Student: How does a binder hold a helical surface crowded with lysines and arginines, where greasy side chains sit between the charges? The target is a pyrin domain-containing protein from Pomacentridae, the damselfishes, and the starting binder is a nanobody.
Target sequence: MTTPKEILLRTLEELGKEEFDKFKWYLNQEGVLEDFKSIPKSRLEDANRVNTVDQMVQINGTTNAIKVTEKVLMKMNKIELVRKISRTIKECTGK
Starting nanobody: QVQLVESGGGLVQPGRSLRLSCAASGYTISDSPVAWYRQAPGKQRELVASIFTLGHTVYADSVKGRFTISRDNGKNTVYLQMNSLKPEDTAVYYCNVITYDYWGQGTQVTVSS

A model of the two together, with the target as the first chain:
């Protein structure tokens, strides 16, 4: 059974280096995350994709890590990844 | 067949408000993230706001604090409340069901003195 962390990891693996750096930049931006906790730059600047997923879940929790990921990808105009997450989450939750 | 029908556009003075509606038929609107896009003459279509299945939202920086996206599942409709309208908000506004890339026909919003 695919876990939420695995879904998030596969999503971040679709990003190239420059896109992944931008994704991490957004995770630090309080204005973008609003109701979600931002992640301090020190936790992100040397983080790989696995570490970044762990940070998102540790700081915001699993459900909120999914919401944050969707939000940031939308801000980045990564619509195909938003579609992929939406379908994958629906299949895993039975909805 | 799936249809998305935008409504609520019009001509308004700066500082006024409009509420756009995106009514869906043939599709349950809560089953996908839904976005509002806009396109001004001579410009590329840009994201305005989206609402996801889990209820969280995203806004373009230019509209944050002024626009609010919401969903009424009972009416199968997504709304865009647009407050403090500015001339630069003038555009055709489109509703998009993201998962399956369904689009409405658009509704014109014109903000002019």
């Amino acid at each position: 059974m695919t876990t939420p962390k695995e879904i998030l990891l596969r999503t971040l693996e679709e990003l190239g280096k420059e896109e992944f750096d931008k994704f991490k930049w957004y995770l630090n931006q309080e204005g973008v995350l609003e109701d979600f906790k931002s992640i301090p730059k020190s936790r992100l600047e040397d983080a790989n994709r696995v570490n970044t997923v762990d940070q998102m879940v540790q700081i915001n929790g699993t459900t909120n890590a999914i919401k944050v990921t969707e939000k940031v990808l939308m801000k980045m105009n990564k619509i195909e990844l938003v579609r992929k997450i939406s379908r994958t989450i629906k299949e895993c939750t039975g909805k | 067949q799936v249809q998305l029908v935008e409504s609520g556009g019009g001509l308004v003075q700066p500082g006024r408000s409009l509420r756009l509606s995106c009514a869906a038929s043939g599709y349950t609107i809560s089953d996908s993230p839904v976005a509002w896009y806009r396109q001004a003459p001579g410009k590329q279509r840009e994201l305005v706001a989206s609402i996801f299945t889990l209820g969280h939202t995203v806004y373009a920086d230019s509209v944050k604090g002024r626009f609010t996206i919401s969903r009424d599942n009972g009416k199968n409709t997504v709304y865009l409340q647009m407050n403090s309208l500015k001339p630069e908000d003038t555009a055709v506004y489109y509703c998009n069901v993201i998962t399956y890339d369904y689009w409405g026909q658009g509704t014109q919003v014109t903000v002019s003195s």

Tutor: It has to answer the positive charge without giving up the greasy contacts. On the target, K67, K71, K75, R83, R87 and K90 supply the charge, E70 is a lone acid among them, and M74, V82, I66 and I89 offer hydrophobic footing. In the starting model, the binder's F52 lies on E70 and M74, while its D61 and D101 form salt bridges with K75 and R83. Both chains are numbered straight through from their first residue. Structures and binding changes alike are a computer model's predictions, not observations.

Student: Take S50V+H56E, both in CDR2. Could you estimate whether this strengthens, weakens or preserves binding?

Tutor: Weakens, by this estimate, so the start remains the running best. H56 hydrogen-bonds to E70 and to the backbone of K67; E56 loses both and rests on the target's L33 instead. V50 does gain contact with M74. An acid near E70 is probably unwelcome, though the two substitutions aren't separated.

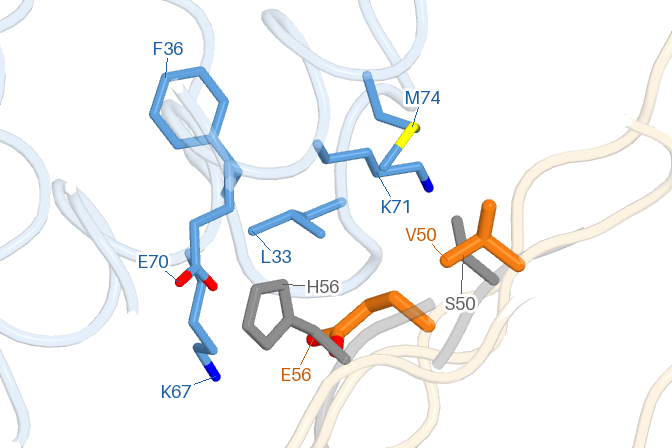
S50V+H56E near target residues L33, K67, E70 and M74, with old side chains gray, new ones orange and target residues blue. In every panel, a dashed line is a polar contact in that particular model; the text counts only contacts that most of the models share.

Student: What happens to binding when the binder carries D31E in CDR1, F52Y in CDR2 and I98L in CDR3?

Tutor: Binding probably deteriorates, and by a lot; the start stays in place. Yet E31 gains a salt bridge with K90, Y52 keeps E70 and M74 and adds V82, and L98 keeps its predecessor's contacts. The one listed loss is K64's hydrogen bond to the backbone of G31 on the target. The contacts don't explain so large a drop.

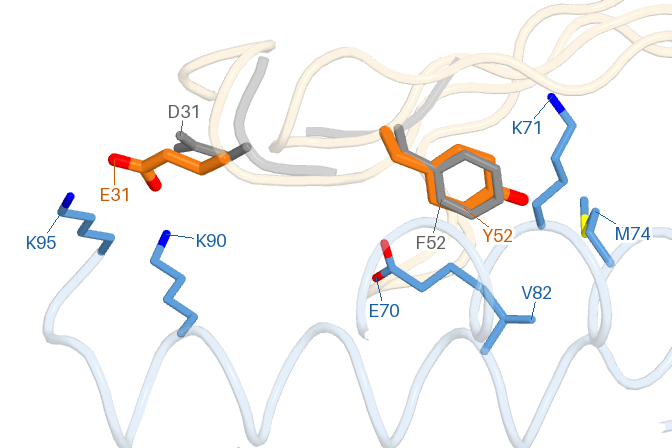
D31E and F52Y, with target residues E70, M74, V82 and K90.

Student: True or false: V58Y, in CDR2, strengthens binding.

Tutor: True, binding is predicted to improve, and Y58 is carried forward. V58 touches K71, M74 and K75; Y58 keeps the last two. Several neighboring contacts disappear, including the backbone hydrogen bond from Y59 to K75, so the tally alone doesn't account for the gain. My inference is that a broad aromatic ring covers M74 and the lysine's carbon chain better than valine can.

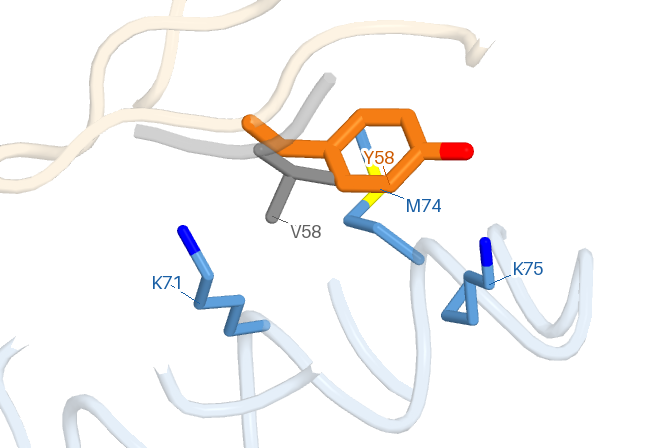
V58Y beside target residues K71, M74 and K75.

Student: What is the impact of T99E, in CDR3, on binding strength?

Tutor: Predicted binding strength decreases, so the V58Y design remains the running best. T99 hydrogen-bonds to S86 and lies against S86 and R87. E99 gives up S86 but gains a salt bridge with K90 and a backbone hydrogen bond to R87. Meanwhile the binder's D31 loses its own salt bridge with K90. The new acid probably replaces an existing charge pairing rather than adding one.

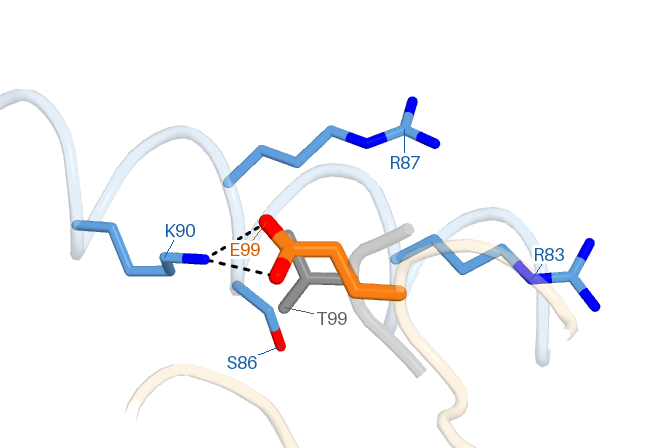
T99E near target residues S86, R87 and K90.

Student: How should L54F+Y58R, both in CDR2, be ranked against the running best?

Tutor: Far below it, by prediction, so neither is kept. L54 rests on K67, and Y58 on M74 and K75. The model can't settle on a reliable placement for the variant, so there are no new contacts to read. Arginine beside K75 likely adds repulsion, but the share owed to F54 is unknown.

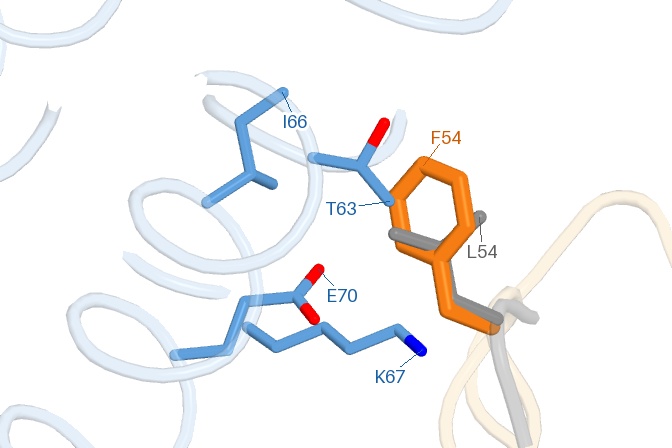
L54F near target residues I66, K67 and E70.

Student: And F52N+T57S, again in CDR2: stronger, weaker or preserved?

Tutor: Much weaker, by this estimate, and the running best is unchanged. F52 covers E70 and M74, while T57 makes a backbone hydrogen bond to K71. The variant's pose is too uncertain to show what replaces them. Swapping an aromatic ring for a small polar group probably costs hydrophobic contact at M74, though T57S came along and can't be cleared.

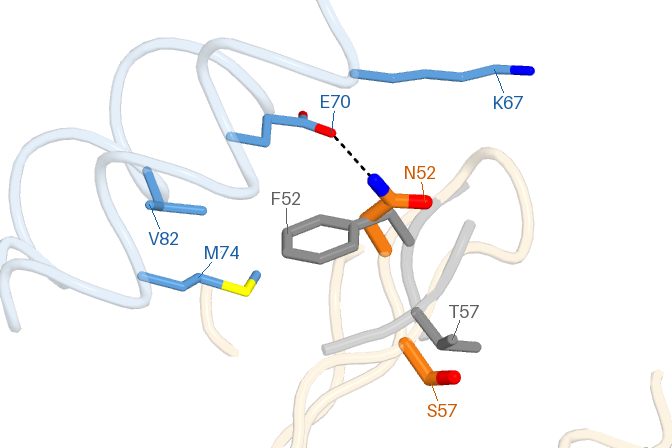
F52N+T57S near target residues K67, E70, M74 and V82.

Student: What happens to binding with I98E in CDR3?

Tutor: It probably deteriorates sharply, and I98 stays. I98 lies against R83 and makes a backbone hydrogen bond to it. An acid facing an arginine sounds promising, but the model finds no dependable pose. With M74 and V82 close by, a charged side chain may be paying too much to leave water.

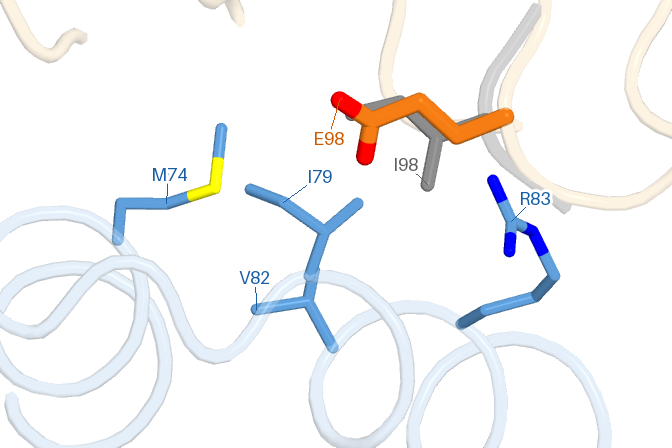
I98E laid onto the earlier design's pose, with target residues M74, I79, V82 and R83.

Student: True or false: D31I+T99E+D101N, one substitution in CDR1 and two in CDR3, strengthens binding.

Tutor: False; predicted binding gets weaker, and none of the three is carried forward. D31 and D101 give up salt bridges with K90 and R83. I31 and N101 still touch those residues, and E99 forms its own salt bridge with K90. Overall the binder loses negative charge facing a basic surface, which may be the cost, but the three effects can't be divided.

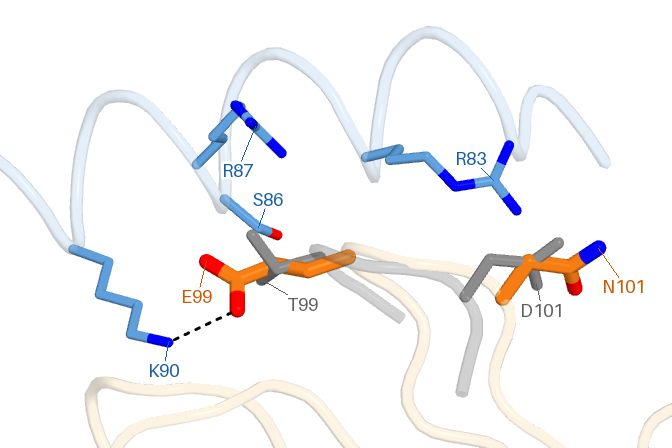
T99E and D101N near target residues R83, S86, R87 and K90.

Student: What is the impact of I98W on binding strength?

Tutor: A large predicted decrease, so I98 stays again. W98 actually touches more of the target: M74, I79, V82 and R83. But the backbone hydrogen bond to R83 goes, and so do H56's bond to the backbone of K67, Y58's contact with K75 and D61's salt bridge with K75. The bulky ring probably disturbs the surrounding fit.

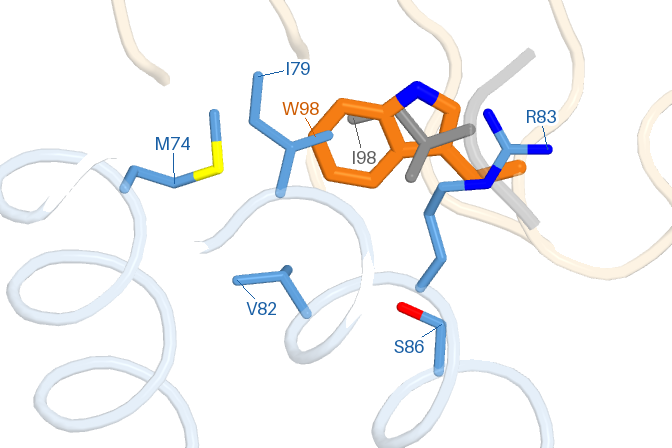
I98W among target residues M74, I79, V82 and R83.

Student: Where does P33T+D101N, in CDR1 and CDR3, rank against the running best?

Tutor: Far above it, by prediction, so both join Y58 in the new running best. P33 only rests on S86; T33 hydrogen-bonds to S86 through both backbone and side chain. N101 trades the salt bridge with R83 for a hydrogen bond. F52 also reaches K71 and V82, and T53 bonds to S86. Threonine's hydroxyl suits a serine partner, though the pair's gain can't be assigned to either substitution.

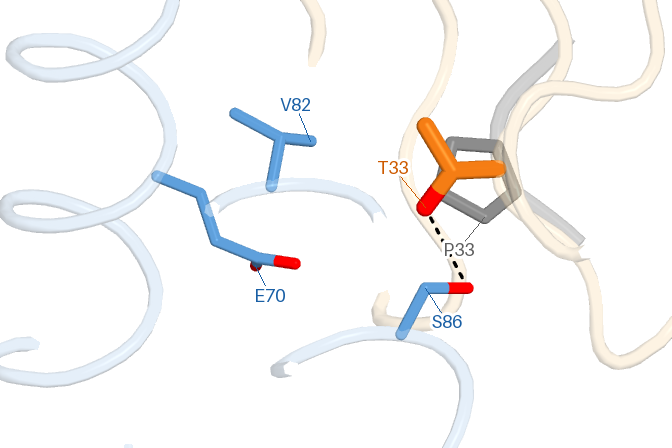
P33T near target residues E70, V82 and S86.

Student: With T33 in place, does T33E strengthen, weaken or preserve binding?

Tutor: It weakens it greatly, by this estimate, and T33 is retained. The variant yields no trustworthy pose, so the fate of the two hydrogen bonds to S86 can't be read. Glutamate is longer than threonine and charged, and probably doesn't fit where a compact hydroxyl did.

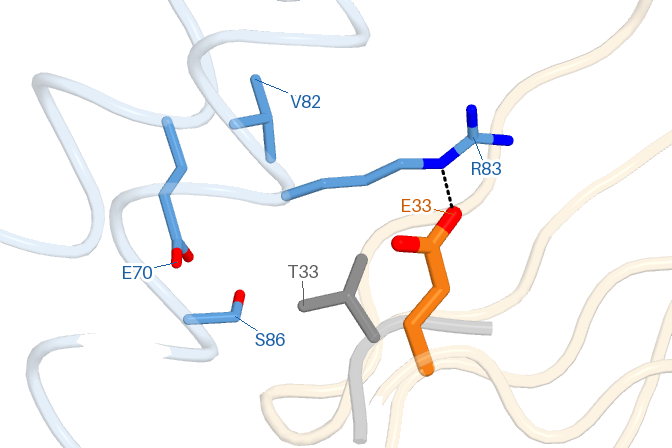
T33E near target residues E70, V82, R83 and S86.

Student: What happens to binding with D31E+F52W, in CDR1 and CDR2?

Tutor: It probably deteriorates badly, leaving the running best alone. D31 now lies against K90, and F52 spans E70, K71, M74 and V82. No firm pose emerges for the variant. Tryptophan may be too large for phenylalanine's place, but D31E shares the result.

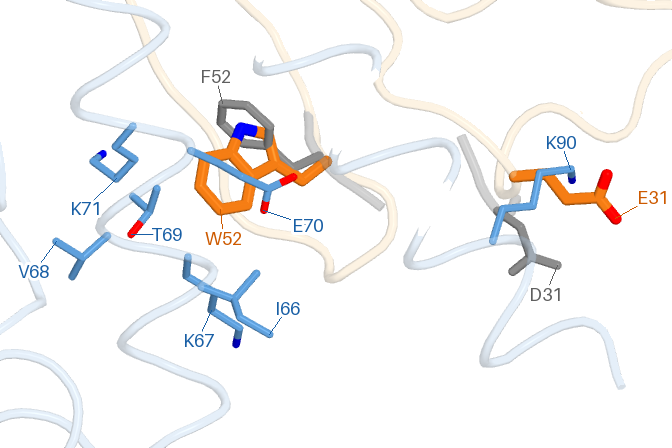
D31E+F52W laid onto the earlier design's pose, with target residues K67, E70, K71 and K90.

Student: True or false: T99F strengthens binding.

Tutor: False; predicted binding gets much weaker, and T99 remains. F99 keeps contact with R87 but loses S86 entirely. T33's two hydrogen bonds to S86 vanish as well, as does F52's contact with K71. A bulky ring that cannot hydrogen-bond is probably a poor neighbor for that serine.

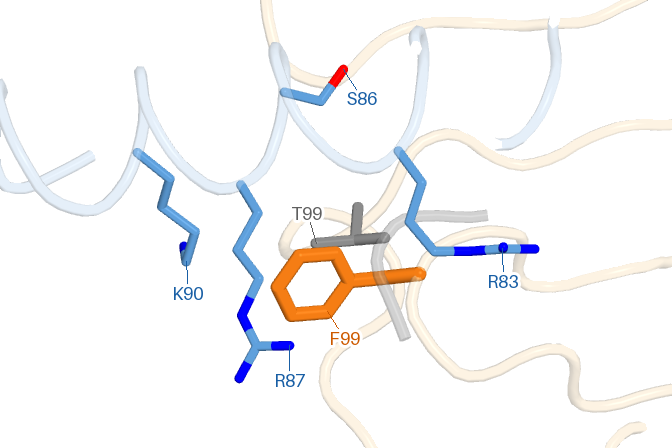
T99F near target residues R83, S86, R87 and K90.

Student: What impact does F52V+L54N, in CDR2, have on binding strength?

Tutor: A large decrease, by prediction, so both original residues stay. F52 covers E70, K71, M74 and V82, and L54 touches I66, K67 and I89. The variant can't be placed with confidence. Both substitutions cut hydrophobic surface, a likely cost here, but their shares are unknown.

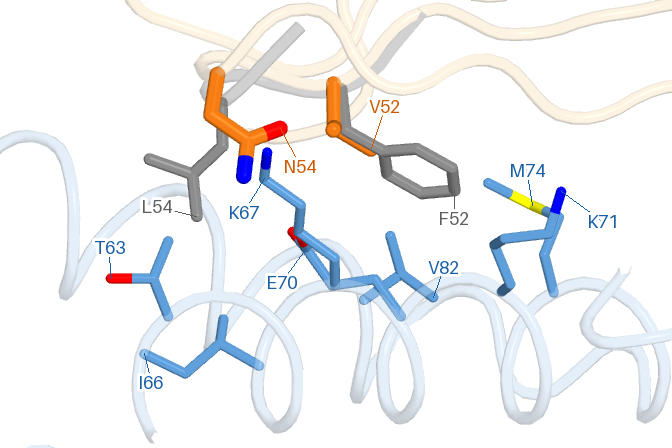
F52V+L54N laid onto the earlier design's pose, with target residues I66, K67, E70, M74 and V82.

Student: How does T99Q+N101G, in CDR3, rank against the running best?

Tutor: Below it, by prediction; neither is adopted. Q99 still touches S86 and R87 but loses the hydrogen bond to S86. G101 has no lasting contact, whereas N101 bonds to R83. T33's backbone bond and T53's bond to S86 go too. Glycine has no side chain to offer R83, which probably contributes.

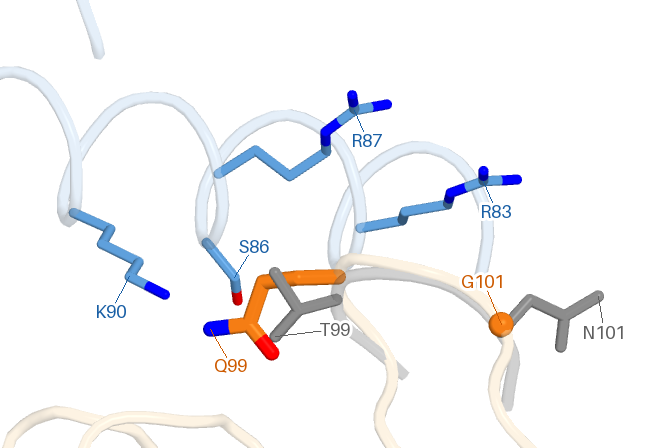
T99Q+N101G near target residues R83, S86 and R87.

Student: Now T53I+T99N+Y100D, one in CDR2 and two in CDR3. Stronger, weaker or preserved?

Tutor: Stronger, by this estimate, and all three are carried forward. I53 swaps a hydrogen bond to S86 for contact with I89 and K90. N99 bonds to S86, including its backbone, and adds a backbone hydrogen bond to R87. D100 has only marginal contact with R87, where Y100 lay on R87 and K90. Asparagine, short and polar, probably suits S86, but the gain belongs to the trio.

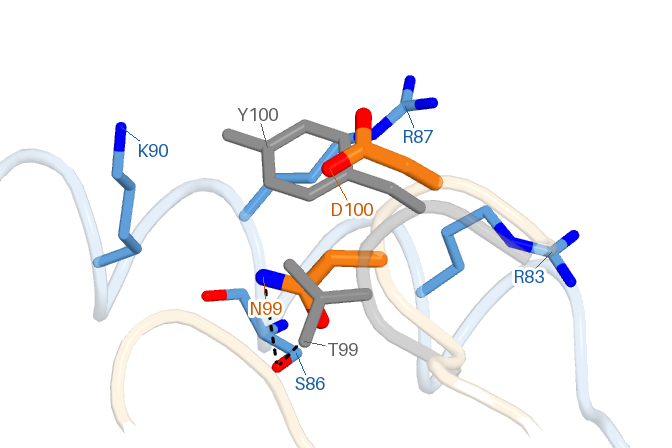
T99N+Y100D near target residues S86, R87 and K90.

Student: So which design finishes on top?

Tutor: This last one, predicted to bind far better than the start. It carries P33T, T53I, V58Y, T99N, Y100D and D101N.
Final design: QVQLVESGGGLVQPGRSLRLSCAASGYTISDSTVAWYRQAPGKQRELVASIFILGHTYYADSVKGRFTISRDNGKNTVYLQMNSLKPEDTAVYYCNVINDNYWGQGTQVTVSS

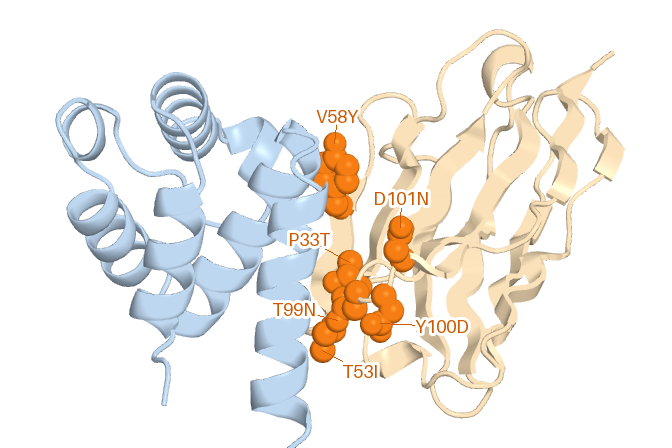
The whole final complex, with the target pale blue, the binder pale orange and the side chains changed from the start as orange spheres.

Student: What, then, does this target want from a binder?

Tutor: The predictions favor a hydrophobic core with compact polar groups beside it. At 52, keep phenylalanine over E70 and M74: tyrosine, asparagine, tryptophan and valine all appear in much weaker variants, though always with other substitutions. Leucine at 54 has similar, equally shared support. At 98, isoleucine is favored; glutamate and tryptophan each fail badly alone. At 58, tyrosine beats valine on its own, while arginine appears only in a losing pair.

Facing S86, short polar side chains look best: threonine at 33, and threonine or asparagine at 99. Avoid glutamate at either position and phenylalanine at 99. Near R83, asparagine at 101 works in the best designs, but its own effect is never isolated. Histidine at 56, near E70, looks preferable to glutamate, with the same caution.

Finally, don't assume that more acid means better binding to a basic surface. D61 and K64 keep salt bridges with K75 and E34 in the final model, yet added glutamates never appear in an improved variant. Where a charge sits, and what it displaces, seems to matter more than having one.